# A nanobody at the tryptophan loop of a winged helix-turn-helix regulator

A tryptophan in a loop near the N terminus was the most distinctive residue of the site on this target, a bacterial winged helix-turn-helix transcriptional regulator. All structures and outcomes described here were computed, and none was tested experimentally.

Target sequence: MDINTKNKWGDKWGDKILSKSQIKVLAEIRNNPNITISQLAVVCNLGRTTIDRSISKLKEMGYIKRVGANKNGYWEIIK

Starting nanobody (VHH): QVQLQESGGGLVQAGGSLRLSCAASGRTDDINISGWFRQAPGKEREFVTAIDYFGIIINYADSVKGRFTISRDNAKNTAYLQMNSLKPEDTAVYYCAGITALDDNGERASVYWGQGTQVTVSS

Here is the predicted structure of the unmutated complex.
Amino acid sequence: MDINTKNKWGDKWGDKILSKSQIKVLAEIRNNPNITISQLAVVCNLGRTTIDRSISKLKEMGYIKRVGANKNGYWEIIK
Amino acid sequence: QVQLQESGGGLVQAGGSLRLSCAASGRTDDINISGWFRQAPGKEREFVTAIDYFGIIINYADSVKGRFTISRDNAKNTAYLQMNSLKPEDTAVYYCAGITALDDNGERASVYWGQGTQVTVSS
């Protein structure tokens, strides 16, 4: 279906739909803000490229931010 | 395939409350956005409310703000609509709807609809 109707459904949701991998990645980050990219690949059962793309999109959409280095940092949950 | 089934509709007096449920079955791990629409006789189906997977983004139609509350339980694959302070104008068939997550290529979301449950609010 086209969720982009003239009523309220399309105006508010079209650019907010996440992919399957983005949902998995965000859920795991919200569950463990200290999770590393290597741990994400294992827990989500996803390839590194998919993890990297998901993280990039989630940062762009304002869900998460990386604080510190990949090994010693953590994820800040923005929303 | 995903199947959505509403329950909890019925007849209630103005000022009363009802709680609708929408149970999803099948490939429910694909449901990203869950929502409710309603259709009164002779009118087009209209948006009532929707909630994202994480409960972060929630919207309500102006006509139900402050009276209706959407929630979801992802472990049970069920969404809920608590309807308080019901008015005769809320009389309609209520449909739950689900929007799937996009594919990893970001291209296609599908929408699934329940069969509807009647809510009748008498004066």

Residues are numbered sequentially along each chain, without an antibody numbering scheme. That tryptophan, target Trp9, initially lay against binder Ile33, Phe37, Phe47, Ala50 and Ile99, with target Trp13 alongside. The binder's CDR2 reached the target helix carrying Ile23, while CDR3 followed target residues 17 to 21. Each variant introduced swaps into the running best, initially the starting nanobody, and was compared with it.

## CDR contacts from Trp13 to the target helix

The first variant was I51L/I56Q, both in CDR2. Ile51 had only grazed target Trp13, whereas Ile56 lay against target Arg30, Tyr63 and Lys79. The pair was predicted to bind worse. The pose shifted, Leu51 found no lasting partner, and Gln56 kept only Lys79. A polar amide may suit this patch of ring and long side chains poorly, although either swap could have been responsible.

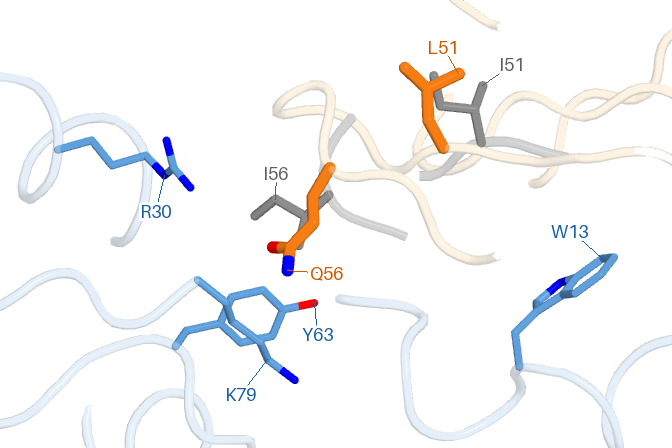
I56Q/I51L near target Trp13, Arg30, Tyr63 and Lys79, with old side chains in gray, new ones in orange and target residues in blue. Here and below, any dashes link polar atoms that lie close in one sampled model; only those that persist from model to model count as bonds in the text.

A101W replaced a CDR3 alanine that sat against target Ser19 and Lys20. It was predicted to destabilize the complex severely. No reliable binding pose emerged, suggesting that an indole could not fit where CDR3 ran so close to the target.

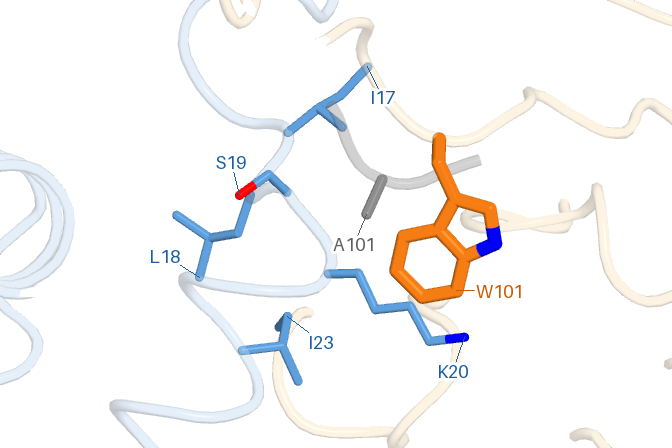
A101W with target residues Ile17 to Lys20 and Ile23.

In CDR2, I57P removed a side chain that touched target Trp13 and Lys16. The variant was a poorer predicted binder. Pro57 made no persistent contact, and binder Ala50 lost both target tryptophans. Proline restricts the backbone and lacks an amide hydrogen, so it probably distorted this stretch.

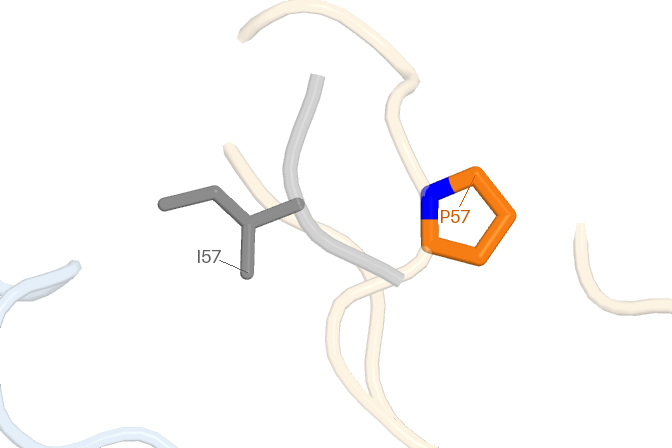
I57P, with the old binder laid onto the new pose and no target residue close enough to be drawn.

N32T/D103Y altered CDR1 and CDR3 together. Asn32 had hydrogen-bonded to the backbone of target Leu18 and touched Ile23, while Asp103 brushed target Ser19. Predicted binding was worse. Thr32 lost the hydrogen bond and barely reached the target, and Tyr103 settled against target Lys20. Branching at 32 or loss of an acid near that lysine might explain the result.

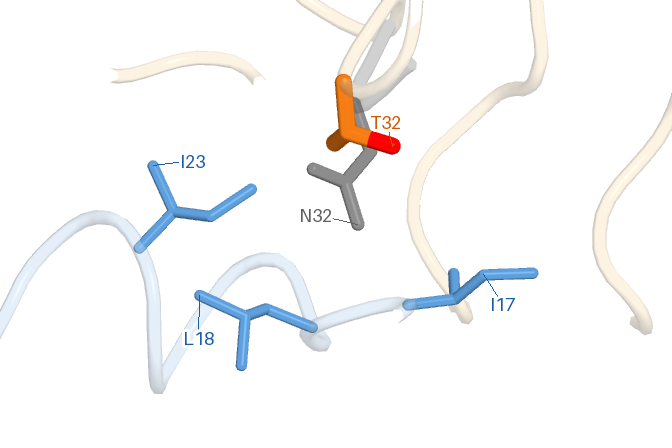
N32T beside target Ile17, Leu18 and Ile23.

A50R/I57V changed the CDR2 alanine lying against target Trp9 and Trp13, along with the isoleucine touching Trp13 and Lys16. This combination was predicted to bind far worse. Arg50 retained only Trp13, Val57 merely skimmed target Tyr63, and binder Asp52 and Asn59 lost Trp13. A long, charged side chain plausibly crowded the tryptophans, though its effect was not isolated.

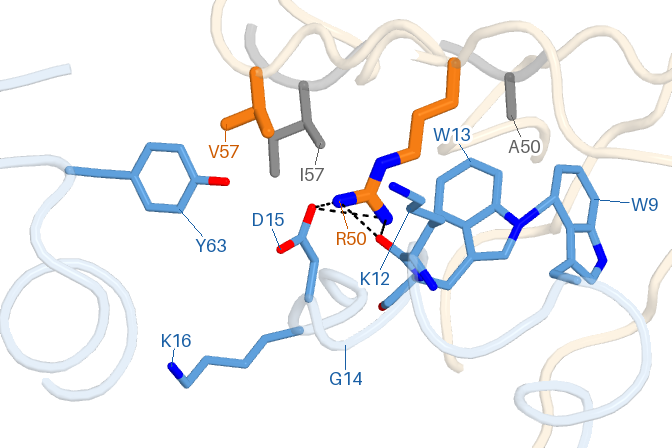
A50R/I57V with target Trp9, Lys12, Trp13, Lys16 and Tyr63.

F54P replaced the CDR2 ring that spanned Ile23, Leu26, Ala27 and Arg30 on the target helix. The swap was predicted to destabilize the complex greatly. Pro54 still touched Leu26, and its backbone hydrogen-bonded to Arg30, but Ile23 and Ala27 were let go. The new hydrogen bond apparently could not replace broad nonpolar coverage.

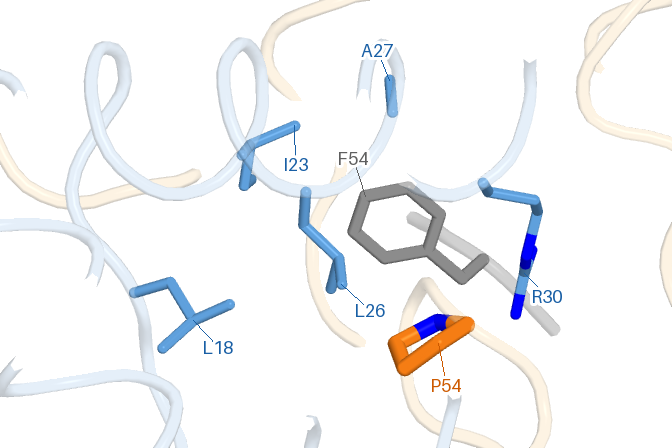
F54P against target Leu18, Ile23, Leu26, Ala27 and Arg30.

I57N/A109P paired another change at the isoleucine beside target Trp13 and Lys16 with one at a CDR3 alanine that scarcely met target Met1 and Ile17. It was a better predicted binder and became the running best. Asn57 kept both partners, Pro109 rested on Ile17, and binder Asn32 and Phe54 gained target Ile17 and Leu18, respectively. An amide may suit a partly exposed position near lysine, and proline may have steadied CDR3.

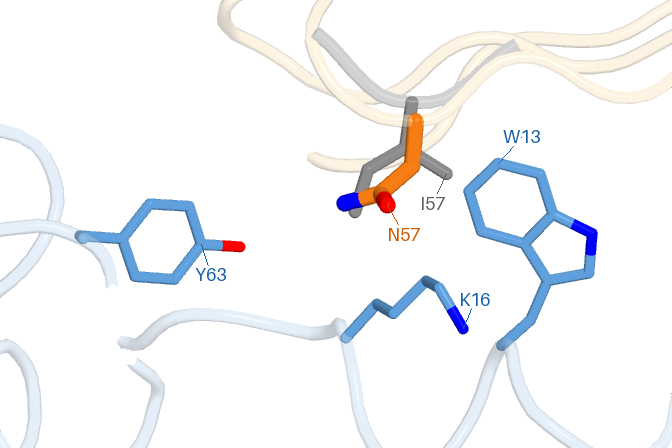
I57N near target Trp13, Lys16 and Tyr63.

## Around Trp9 and the Ile17–Leu18 segment

In Y53K/I99V, the outgoing CDR2 tyrosine had touched target Ile23, and the CDR3 isoleucine target Trp9 and Ile17. The variant was predicted to bind worse. Lys53 hardly reached Ile23, and Val99 contacted target Ile3 and Trp9 but not Ile17. Both swaps reduced nonpolar surface, a possible reason for the decline.

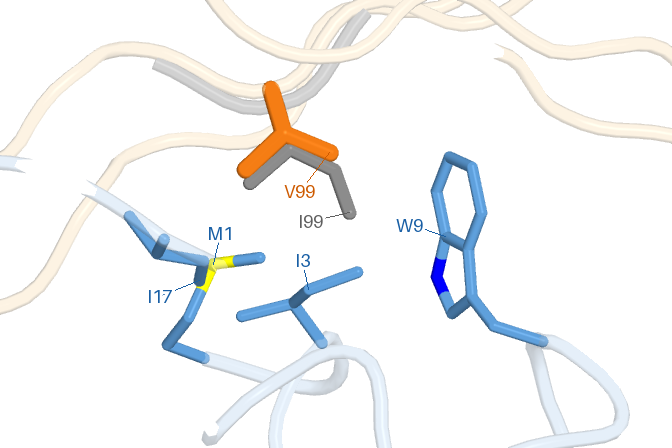
I99V among target Met1, Ile3, Trp9 and Ile17.

S34Y/P109A enlarged a CDR1 serine at the fringe of target Trp9 and reverted the proline resting on target Ile17. Predicted binding was essentially unchanged, so the running best stood. Tyr34 remained marginal, and Ala109 also reached Ile17. Unless the two swaps offset each other, Asn57 had probably contributed more than Pro109 to the earlier gain.

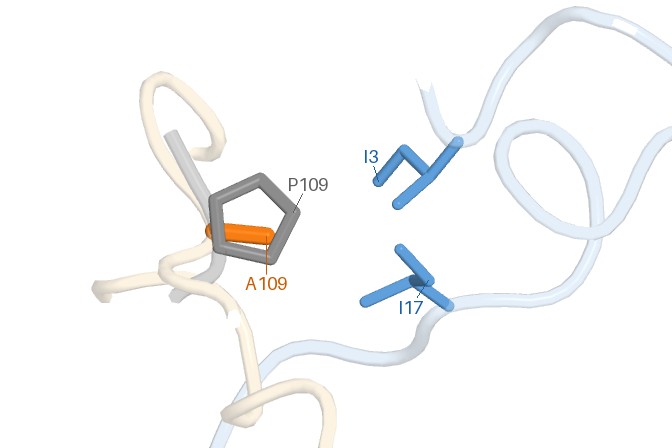
P109A beside target Ile3 and Ile17.

V111E placed an acid in CDR3, where valine had made only glancing contact with target Trp9. It was predicted to bind about as well and was not retained. Glu111 formed a salt bridge with target Lys8 and a hydrogen bond to Trp9. The cost of stripping water from the charged groups may have cancelled their attraction.

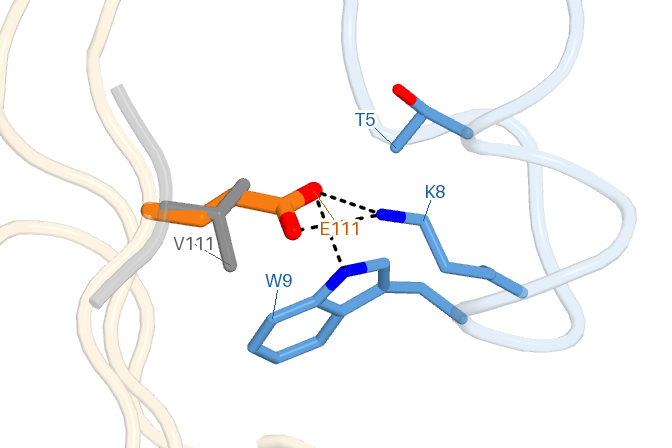
V111E with target Thr5, Lys8 and Trp9.

N32L/F54Y changed two well-connected residues. Asn32 touched target Ile17 and hydrogen-bonded to the Leu18 backbone, and Phe54 covered target Leu18 and the helix face. The result was a far poorer predicted binder. It had no dependable pose from which to read contacts. Leucine may have crowded the target backbone, or the tyrosine hydroxyl may have been forced into a nonpolar patch.

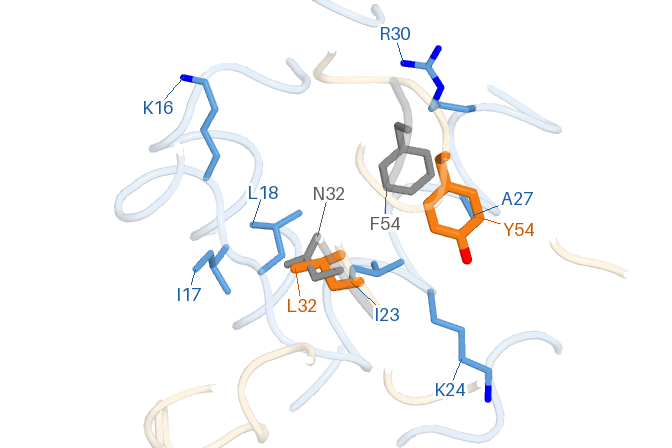
F54Y/N32L with target Lys16, Ile17, Leu18, Ile23, Ala27 and Arg30.

N32A/V111E trimmed the same asparagine beside target Ile17 and Leu18 and again replaced the valine near target Trp9. The pair was predicted to stabilize the complex and was carried forward. Ala32 barely met the target, Glu111 paired with target Lys8, and the salt bridge to target Lys20 passed from binder Asp30 to Asp29. Since V111E alone had been neutral, the gain probably came from N32A, by itself or together with the glutamate. A small side chain may have let CDR1 settle more comfortably, even without the hydrogen bond.

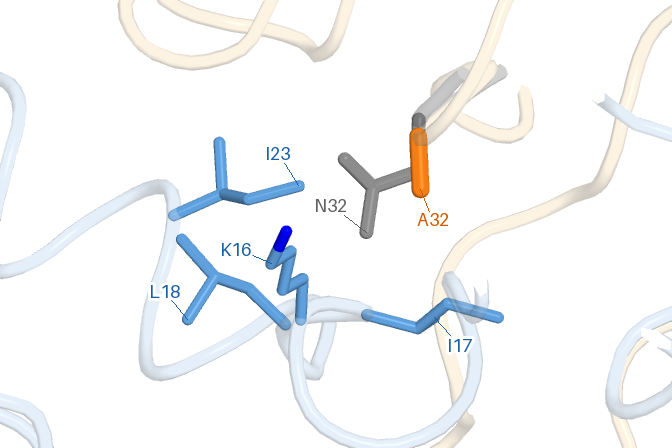
N32A near target Lys16, Ile17, Leu18 and Ile23.

## The helix face and its flanks

I99V/A101M reshaped CDR3, where Ile99 lay on target Ile3 and Trp9 and Ala101 on target Lys20. This variant was predicted to bind much worse. Val99 kept both contacts and Met101 extended to target Ile23, but binder Phe54 lost target Leu18. As with tryptophan, extra bulk at 101 may have disturbed the fit, although Val99 could have contributed.

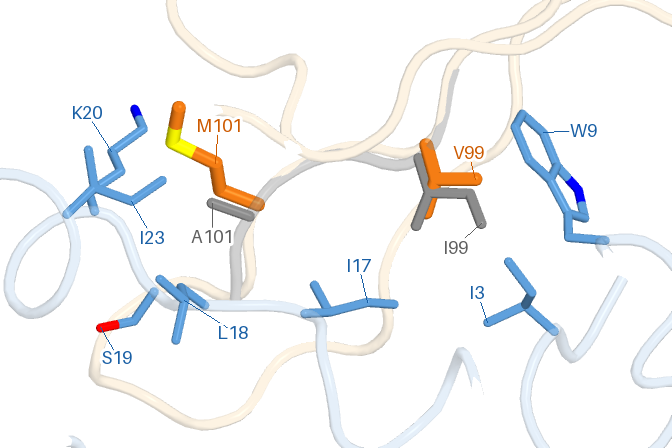
A101M/I99V with target Ile3, Trp9, Leu18, Ser19, Lys20 and Ile23.

I56V removed one carbon from the CDR2 residue lying against target Tyr63 and Lys79. It gave a better predicted binder, which became the running best. Val56 kept the same partners, so the contacts did not explain the gain. A more compact nonpolar group may simply have fitted more easily.

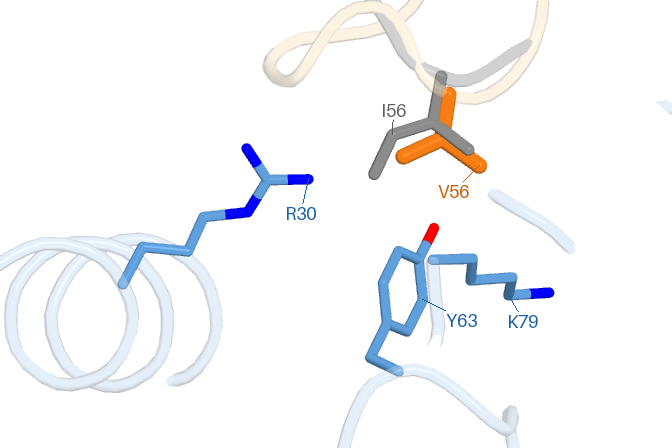
I56V beside target Arg30, Tyr63 and Lys79.

F54L/I99F removed the ring covering target Leu18 and the helix, and introduced one in place of the isoleucine touching target Ile3 and Trp9. Together the swaps were predicted to destabilize the complex sharply. Leu54 contacted target Leu26, Arg30 and Tyr63 but lost Leu18, Ile23 and Ala27. Phe99 reached target Met1, Thr5, Trp9 and Ile17. The uncovered helix echoed F54P, though crowding at 99 remained possible.

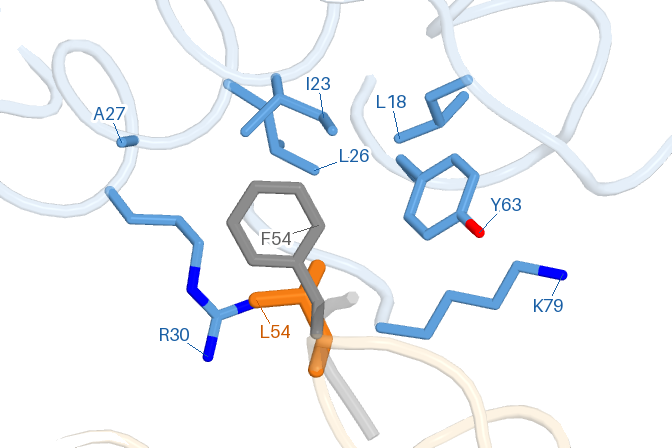
F54L with target Leu18, Ile23, Leu26, Ala27, Arg30 and Tyr63.

Y53R/V56I replaced the tyrosine on target Ile23 and restored isoleucine where valine met target Tyr63 and Lys79. Predicted binding was far worse. Both new residues kept those partners, while binder Phe47 lost target Gly10. The reversion undid a favorable swap, and arginine may have added a penalty by bringing positive charge toward a lysine-rich target.

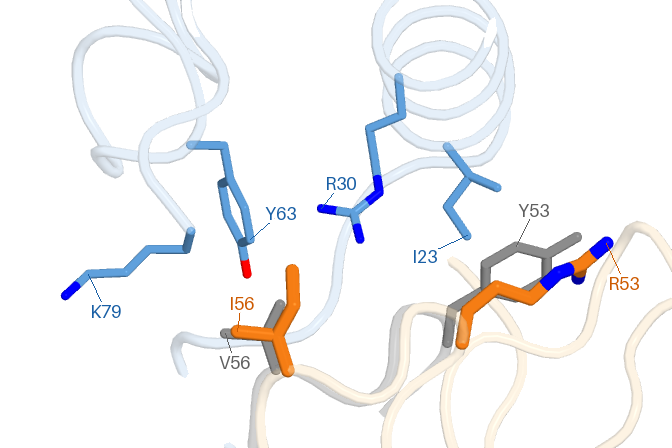
V56I/Y53R near target Ile23, Arg30, Tyr63 and Lys79.

Y53K/T100L changed that tyrosine on target Ile23 again, together with a CDR3 threonine that only brushed target Ile17. It was a much poorer predicted binder. Lys53 touched Ile23, Leu100 stayed peripheral, and binder Asp52 and Asn59 gained contact with target Trp13. The contacts offered no clear explanation. Every variant with a basic residue at 53 had declined, suggesting an unfavorable charge or a missed ring, but each also carried another swap.

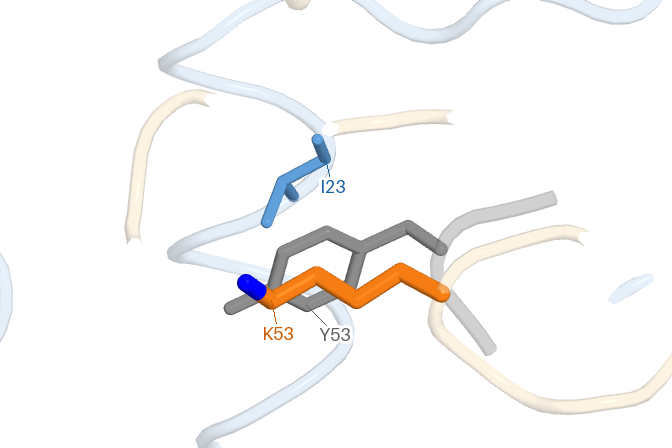
Y53K beside target Ile23.

## The rim of the tryptophan patch

D52T/G98S involved a CDR2 aspartate loosely approaching target Trp13 and Tyr63 and a CDR3 glycine at the edge of target Trp9. The variant was predicted to bind worse. Thr52 and binder Asn59 both came against Trp13, while Ser98 remained marginal. The added contacts did not account for the loss, which might have reflected the missing acid or altered loop shape.

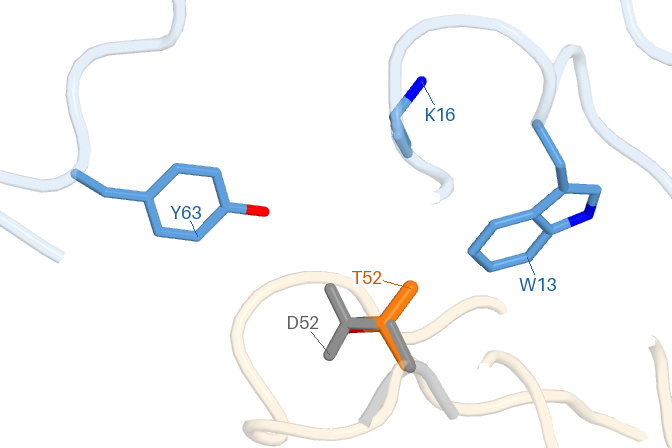
D52T with target Trp13, Lys16 and Tyr63.

S34F/I58L changed CDR1 and CDR2 residues that had barely reached target Trp9 and Trp13, respectively. Predicted binding stayed about level, and the swaps were not kept. Neither new side chain engaged more closely, and binder Glu111 lost its hydrogen bond to Trp9. Both positions probably lay too far out to matter much.

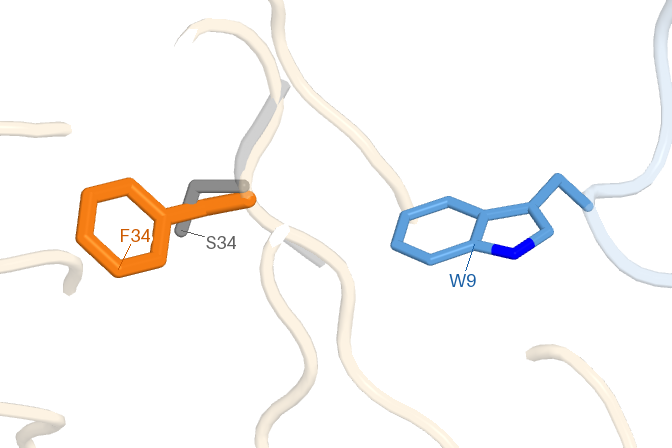
S34F near target Trp9.

## The interface as a whole

The best design overall carried N32A/I56V/I57N/A109P/V111E. It was predicted to bind far better than the starting nanobody, with a confidently modelled interface.

Final sequence: QVQLQESGGGLVQAGGSLRLSCAASGRTDDIAISGWFRQAPGKEREFVTAIDYFGVNINYADSVKGRFTISRDNAKNTAYLQMNSLKPEDTAVYYCAGITALDDNGERPSEYWGQGTQVTVSS

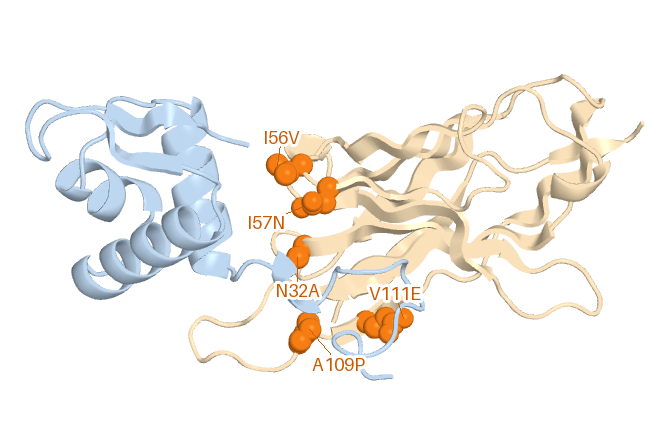
The final complex, with the target in pale blue, the binder in pale orange and side chains that differ from the start as orange spheres.

The predictions favored a nonpolar cradle for target Trp9, built from binder Ile33, Phe37, Phe47, Ala50, Ala97 and Ile99, with Ile33 and Ala50 also meeting target Trp13. On the target helix, they favored aromatic binder residues: Phe54 across Leu18, Ile23, Leu26, Ala27 and Arg30, and Tyr53 on Ile23. In CDR3, binder Leu102 made backbone hydrogen bonds with target Leu18 and Lys20, and binder Asp104 bonded to target Ser21, although neither position was varied.

Around these anchors, the preferred binder side chains were modest in size: alanine at 32 and 101, valine at 56 and asparagine at 57. Binder Asp103 and Glu111 complemented target Lys20 and Lys8, though the Lys8 salt bridge alone brought no predicted gain. The predictions argued most directly against proline at 54 or 57 and tryptophan at 101. On the weaker evidence of paired swaps, they also disfavored basic residues at 50 or 53, larger or branched residues at 32, and replacing Ile99.